# Editing a minibinder against a bacterial SCP-2 family protein

The target is a bacterial protein of the SCP-2 sterol transfer family. Its binding site is mostly helical, with a methionine-rich hydrophobic patch beside a stretch where a proline sits among charged residues.

Target sequence: MTELFSPEWMQAYAQQWNTEPELTEALGKIHFSSVIGYGFEDESEPRGVISIVNGQVTYAGTYNSQKLNWDLRADSHHWQQWLTNGLNMMGVSMAYMTRKLQFRVGDYLAMIKDPRMAGPFIKSFTVMSRV

Starting binder, 89 residues: DKLLRGVLEFVEAYREFLARGPDLEEAEMALRNAEDMLSGLEQDYAAVKRGEAEPEVPEEIVDDAYREMKRELDELIAEYEEAVRRRRQ

Modelled complex:
Amino acid sequence: MTELFSPEWMQAYAQQWNTEPELTEALGKIHFSSVIGYGFEDESEPRGVISIVNGQVTYAGTYNSQKLNWDLRADSHHWQQWLTNGLNMMGVSMAYMTRKLQFRVGDYLAMIKDPRMAGPFIKSFTVMSRV
Amino acid sequence: DKLLRGVLEFVEAYREFLARGPDLEEAEMALRNAEDMLSGLEQDYAAVKRGEAEPEVPEEIVDDAYREMKRELDELIAEYEEAVRRRRQ
């Protein structure tokens, strides 16, 4: 239906994100604000970007040279696999340790070590599967 | 084994977090994260035993790694369950 990380996909993702209390309320409590890019391993730039202010997505669309706090990359078949089968805490750890999920920007270990960020991060993948 | 190292790093990080004196909400979040990690481990291991997943290493080593990871996660979860209980009164 919609192409992964297209502007239309990113807007739908933002809508799902903003209706999920485990993202908006949890991240709001720690005043999480960030800019996250999503894309593929073989491309120099991410395809889509979300901007988050206090746990809520305020921009979702095309990468437009934004300064990224996070830049997440994987092969398209890995993204599809995770969106179809789901991804829990163990799955994300495995994807990272085997380099299937790559952080071109952002420190995975720092994120996973903070329970207040790790939980919502994992939930964001569940929300992706709803798009 | 990269998976074992990842789990042990997770457990160490969460023990350090507990030592910092988290409040009830933070402790509950950490507990849920640890439970999710264990649940994922159980699912992956079960899939290997059913032959639905191909292990990276011989089955005997898979069994040994699983037991160590499960032991560490069980201990961490027990520590956080106690921490949550104390904070709830």

At the start, helices 1 and 2 of the binder cover target M89, M90, M94 and M97 and meet target I112, K113, P115 and R116. Binder glutamates form salt bridges with target K29 and R116.

Each mutant is made from the running best, and its edit is carried forward only if it ranks higher. All structures and binding effects described here are computed predictions, not experimental findings.

## E to M at position 60

Binder E60, in helix 3, has no stable contact with the target. Benchmarked against the running best, here the starting design, the methionine variant ranks higher for predicted binding.

M60 makes no stable contact in this model either, so the contacts do not explain the gain. The edit is carried forward.

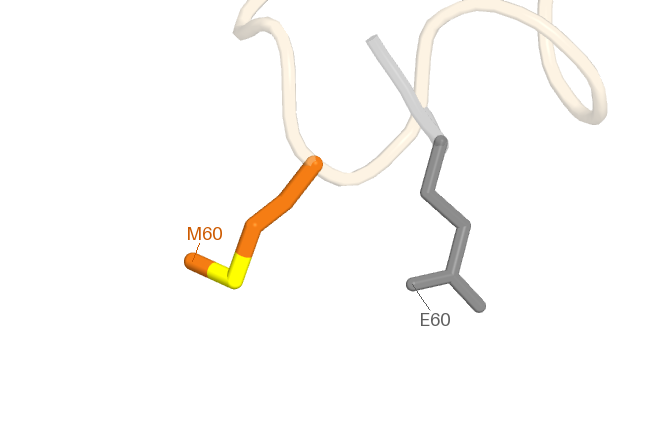
E to M at position 60, with the old side chain gray and the new one orange; target residues, blue in the close-ups, are too distant to appear here. Only one of the repeated predictions is pictured each time, with dashes for its possible hydrogen bonds; the text counts only contacts that most of the models share.

## F to W at position 10

Binder F10, in helix 1, rests against target M89. Against the target, the tryptophan form is predicted to perform on a par with the running best.

The larger ring reaches target I112 as well as M89, and binder E56 gains a salt bridge with target K100. The added contacts bring no clear benefit, and F10 stays.

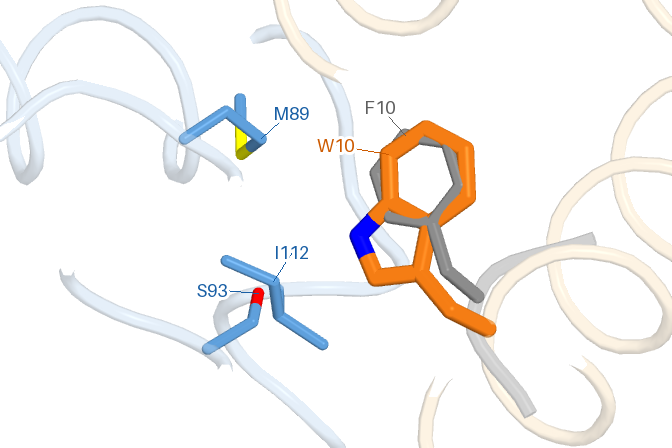
F to W at position 10, with target M89, S93 and I112.

## R to W at position 20

Binder R20 lies in helix 1 and makes no lasting target contact. For the tryptophan variant, the predicted affinity declines.

W20 also finds no partner on the target, which leaves the loss unexplained. The edit is dropped.

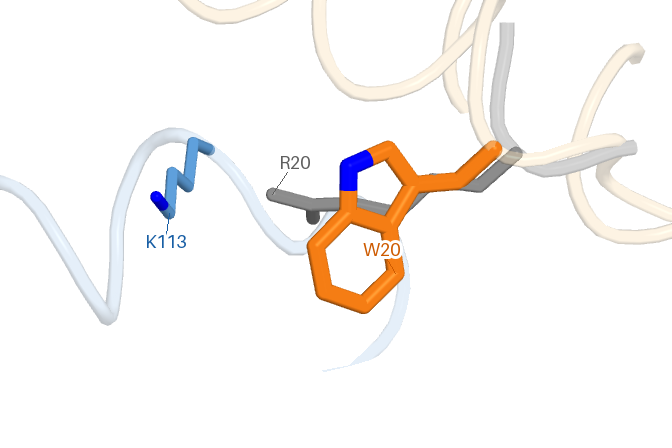
R to W at position 20, with target K113.

## L to I at position 41

Binder L41, in helix 2, leans on target M90. Benchmarked against the running best, the isoleucine variant ranks about equally for predicted binding.

I41 still meets M90, and binder D44 now touches it too. This spot apparently accepts either branching pattern in a hydrocarbon side chain of this size. L41 is retained.

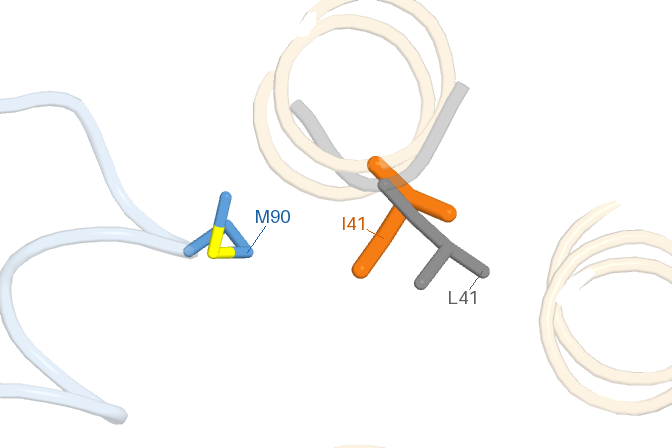
L to I at position 41, with target M90.

## G to Y at position 40

Binder G40, in helix 2, only grazes target N88 and M90. Against the target, the tyrosine form is predicted to perform far worse than the running best.

The mutant cannot be placed reliably on the target, so its contacts are unknown. A plausible reading is that glycine, having no side chain, lets the helix approach closely where a bulky ring cannot fit. G40 stays.

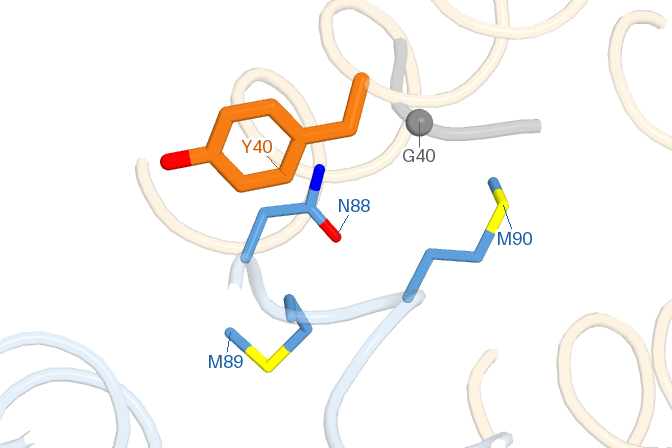
G to Y at position 40, with target N88, M89 and M90.

## Y to R at position 14

Binder Y14, in helix 1, hydrogen-bonds to the backbone of target I112 and lies against target P115. For the arginine variant, the predicted affinity holds steady.

R14 preserves both interactions. Like tyrosine, arginine offers a long body for packing and a hydrogen-bond donor at its tip, which probably lets it stand in. The running best keeps Y14.

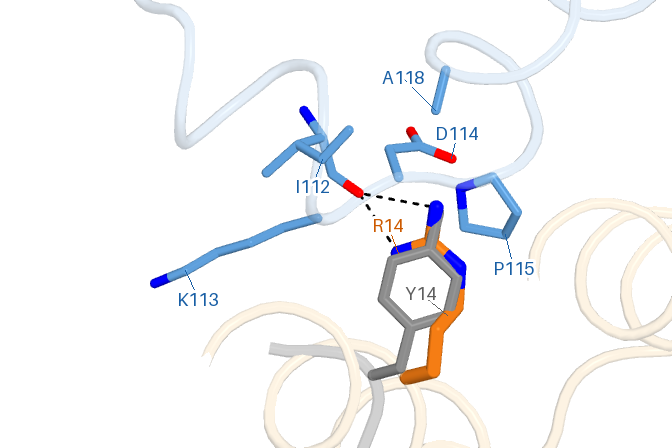
Y to R at position 14, with target I112, K113, D114, P115 and A118.

## R to Q at position 20

This mutant replaces binder R20, which has no steady partner on the target, with a shorter, neutral side chain. Benchmarked against the running best, the glutamine variant ranks about equally for computed binding.

Q20 does not engage the target, and binder L41 loses touch with target M90 at no evident cost. Since glutamine is tolerated, the earlier penalty for tryptophan is unlikely to come from lost charge alone. R20 remains.

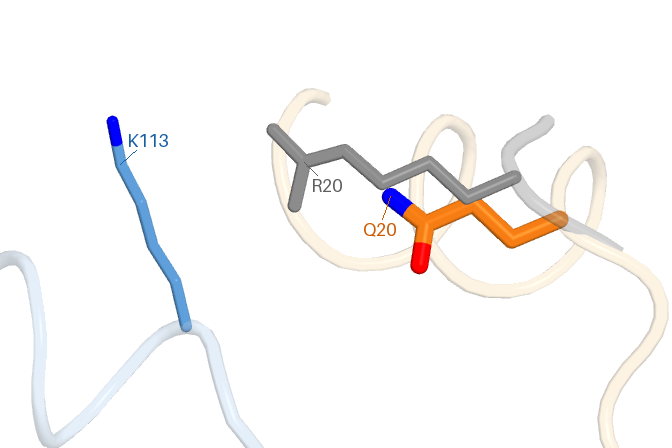
R to Q at position 20, with target K113.

## Y to S at position 14

Serine retains a hydroxyl but lacks the ring of binder Y14, the residue that touches target P115 and bonds to the I112 backbone. Against the target, the serine form is predicted to perform worse than the running best.

S14 loses both interactions and is not kept. Taken with the arginine mutant, this suggests that reach matters: a donor helps only if its side chain spans the gap.

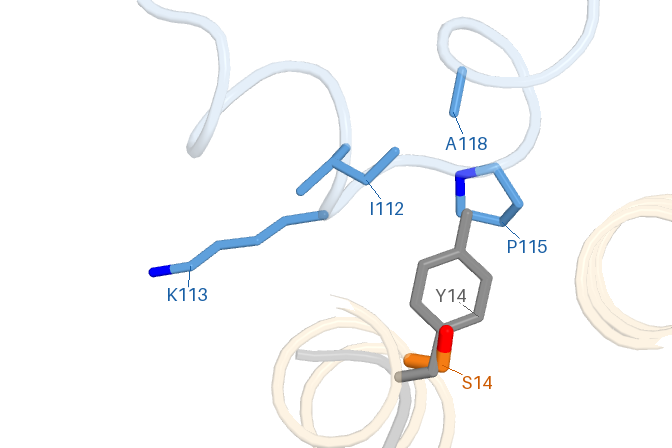
Y to S at position 14, with target I112, K113, P115 and A118.

## R to Y at position 5

In the running best, binder R5 of helix 1 lies against target M97. For the tyrosine variant, the modelled affinity is essentially unchanged.

Y5 makes no persistent target contact, so the contact from this position to M97 appears dispensable. R5 stays.

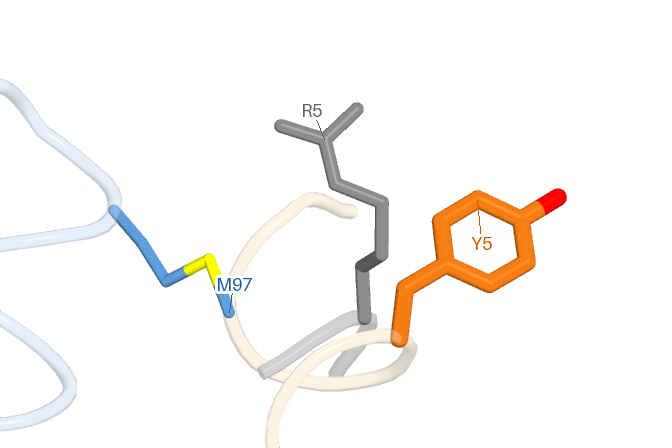
R to Y at position 5, with target M97.

## K to V at position 2

Binder K2, at the beginning of helix 1, also touches target M97. Benchmarked against the running best, the valine variant ranks about level for predicted binding.

V2 contacts target M94 as well as M97, while binder R5 lets go of M97. Valine suits these nonpolar neighbours chemically, but the exchange yields no net advantage and is not adopted.

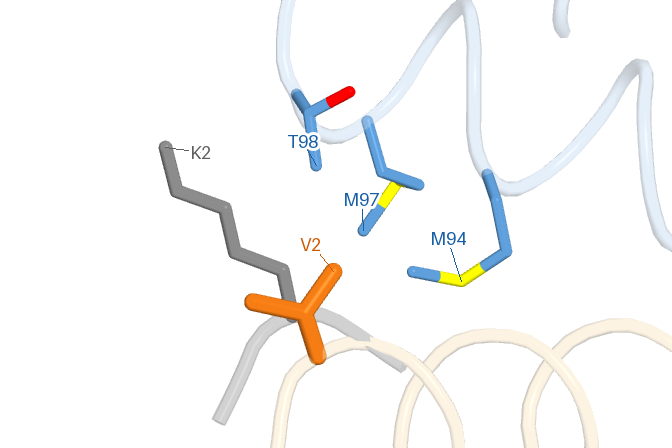
K to V at position 2, with target M94, M97 and T98.

## L to E at position 41

This edit replaces binder L41, the helix 2 neighbour of target M90, with glutamate. Against the target, the glutamate form is predicted to perform far worse than the running best.

E41 still touches M90, but binder R5, F10 and E56 lose their respective contacts with target M97, M89 and M94. Because isoleucine is tolerated here, the likely problem is charge: a carboxylate pays to shed its water, and methionine offers little in return. L41 stays.

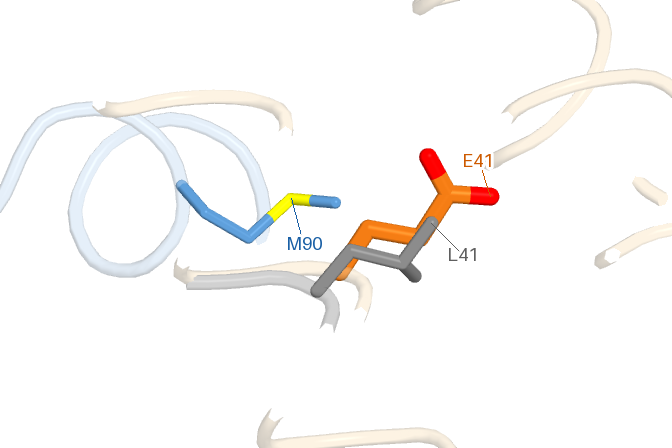
L to E at position 41, with target M90.

## N to Y at position 33

Binder N33, in helix 2, sits against target M89. For the tyrosine variant, the predicted affinity declines sharply.

Y33 reaches target P115 and G119 in addition to M89, but binder D36 loses both its packing against M89 and its hydrogen bond to that residue's backbone. The ring may wedge the surfaces apart, gaining contacts at a neighbour's expense. The edit is discarded.

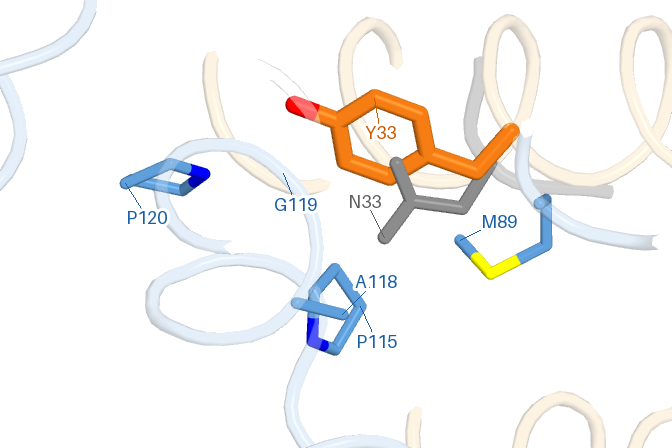
N to Y at position 33, with target M89, P115, A118, G119 and P120.

## E to Q at position 56

Binder E56, in helix 3, contacts target M94 in the running best. Benchmarked against that design, the glutamine variant ranks about equally for modelled binding.

Q56 keeps the contact, which probably depends on the shape the two side chains share more than on charge. E56 is retained.

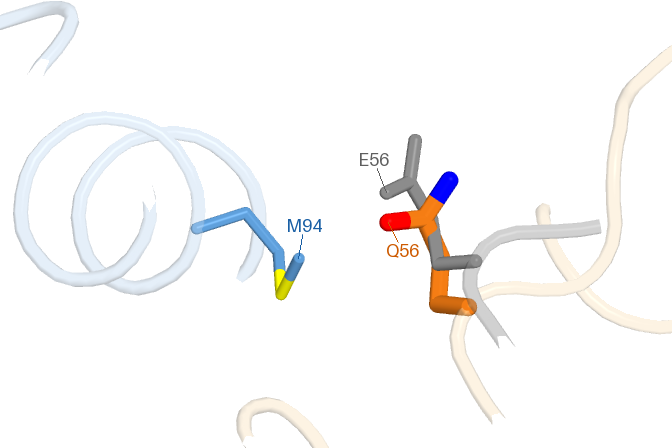
E to Q at position 56, with target M94.

## E to R at position 81

Binder E81 belongs to helix 4 and has no regular target contact. Against the target, the arginine form is expected to perform on a par with the running best.

R81 likewise stays out of the interface, presumably the reason that reversing the charge matters so little. E81 remains.

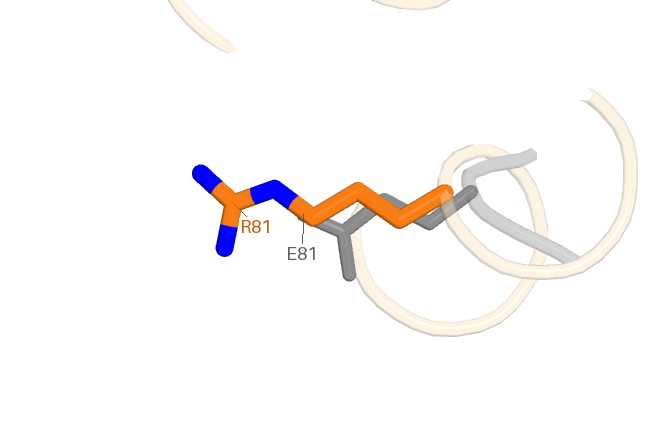
E to R at position 81, with no target residue near enough to be drawn.

## E to R at position 16

Binder E16, in helix 1, makes no sustained target contact. For the arginine variant, the predicted affinity improves greatly.

R16 has no steady partner either, but the interface shifts elsewhere. Binder E9 gains a salt bridge with target K113, binder F17 meets target R116, and binder L3 reaches target M97. Meanwhile, binder E26 loses its salt bridge with R116, and binder R5 and E56 leave target M97 and M94.

The effect seems indirect, perhaps a change in the charge balance along helix 1 that alters how it settles on the target. R16 joins M60 in the running best.

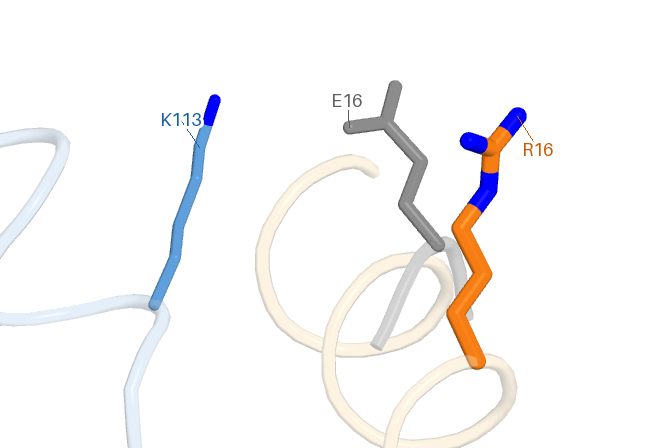
E to R at position 16, with target K113.

## F to W at position 10, with R16 present

In the new running best, binder F10 only brushes target M89 and I112. Benchmarked against this design, the tryptophan variant ranks higher for predicted binding.

W10 packs against both residues and hydrogen-bonds to the I112 backbone, something its indole NH allows and phenylalanine's ring does not. The same edit is neutral before R16 is introduced, when F10 already rests on M89 and W10 makes no such bond. Its value therefore seems to depend on how helix 1 is seated. W10 is carried forward.

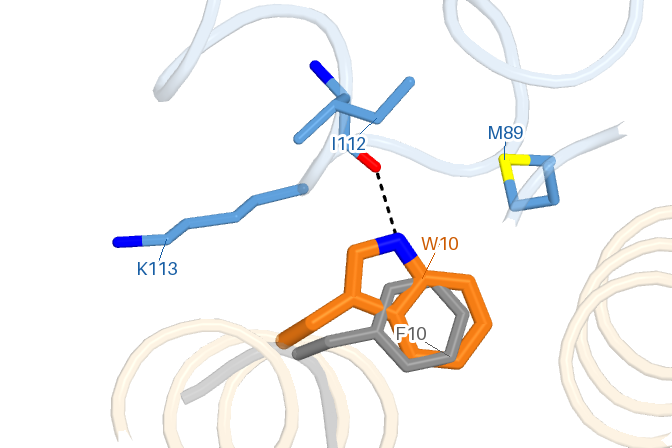
F to W at position 10, with target M89, I112 and K113.

## E to S at position 25

Binder E25, in helix 2, forms a salt bridge with target K29. Against the target, the serine form is predicted to perform about as well as the running best.

S25 hydrogen-bonds to K29 instead, suggesting that a neutral polar partner is enough for this lysine. E25 stays.

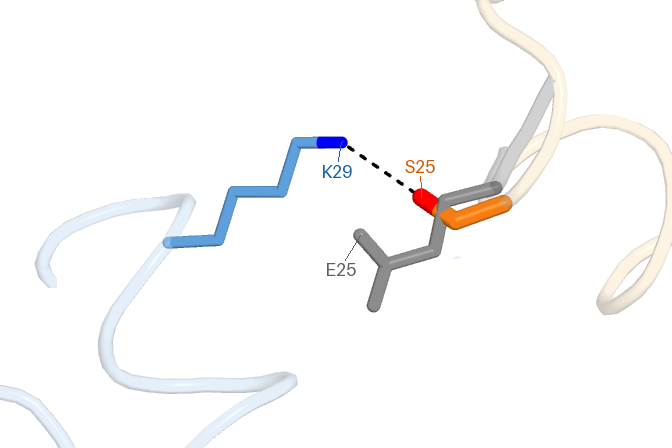
E to S at position 25, with target K29.

## The final design and what the target wants

The best design combines E to M at position 60, E to R at position 16 and F to W at position 10. It ranks far above the start for predicted binding, and its interface is modelled with confidence. In this complex, binder M60 lies against target M94, M97 and T98, a fitting setting for methionine, although these contacts are absent when the edit is first made.

Final sequence: DKLLRGVLEWVEAYRRFLARGPDLEEAEMALRNAEDMLSGLEQDYAAVKRGEAEPEVPEMIVDDAYREMKRELDELIAEYEEAVRRRRQ

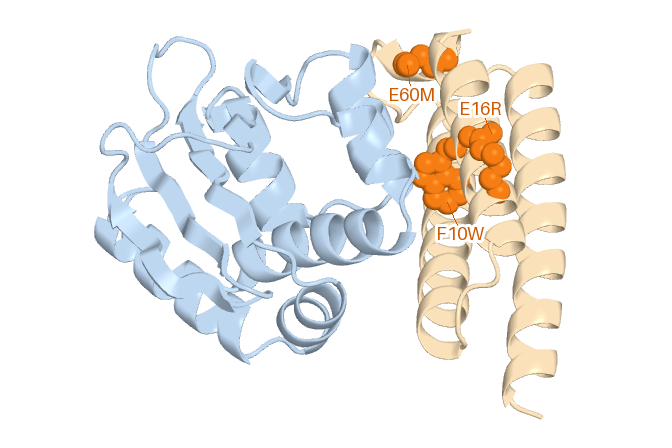
The whole final complex, with the target pale blue, the binder pale orange and the changed side chains W10, R16 and M60 as orange spheres.

The predictions favor nonpolar side chains over the target's methionines, supplied by binder L3, W10, M37, L41, V57 and M60. Position 41 accepts leucine or isoleucine. They also favor hydrogen bonds to the target backbone, made in the final model by binder W10, N33 and D36 to target I112, P115 and M89, respectively. Position 14 does best with a long side chain, tyrosine or arginine, that reaches target P115, which binder F17, M29 and A30 also cover.

Around this core, binder E9 pairs with target K113, binder E25 with target K29, and binder E54 and E56 with target K100, though serine serves equally at position 25. Arginine at position 16 is strongly favored despite lacking a direct contact, and tryptophan at position 10 helps only in its company.

The predictions weigh most heavily against a negative charge at position 41 and a bulky ring at position 33 or 40, where helix 2 appears to need compact residues. They also disfavor a short side chain at position 14 and tryptophan at position 20.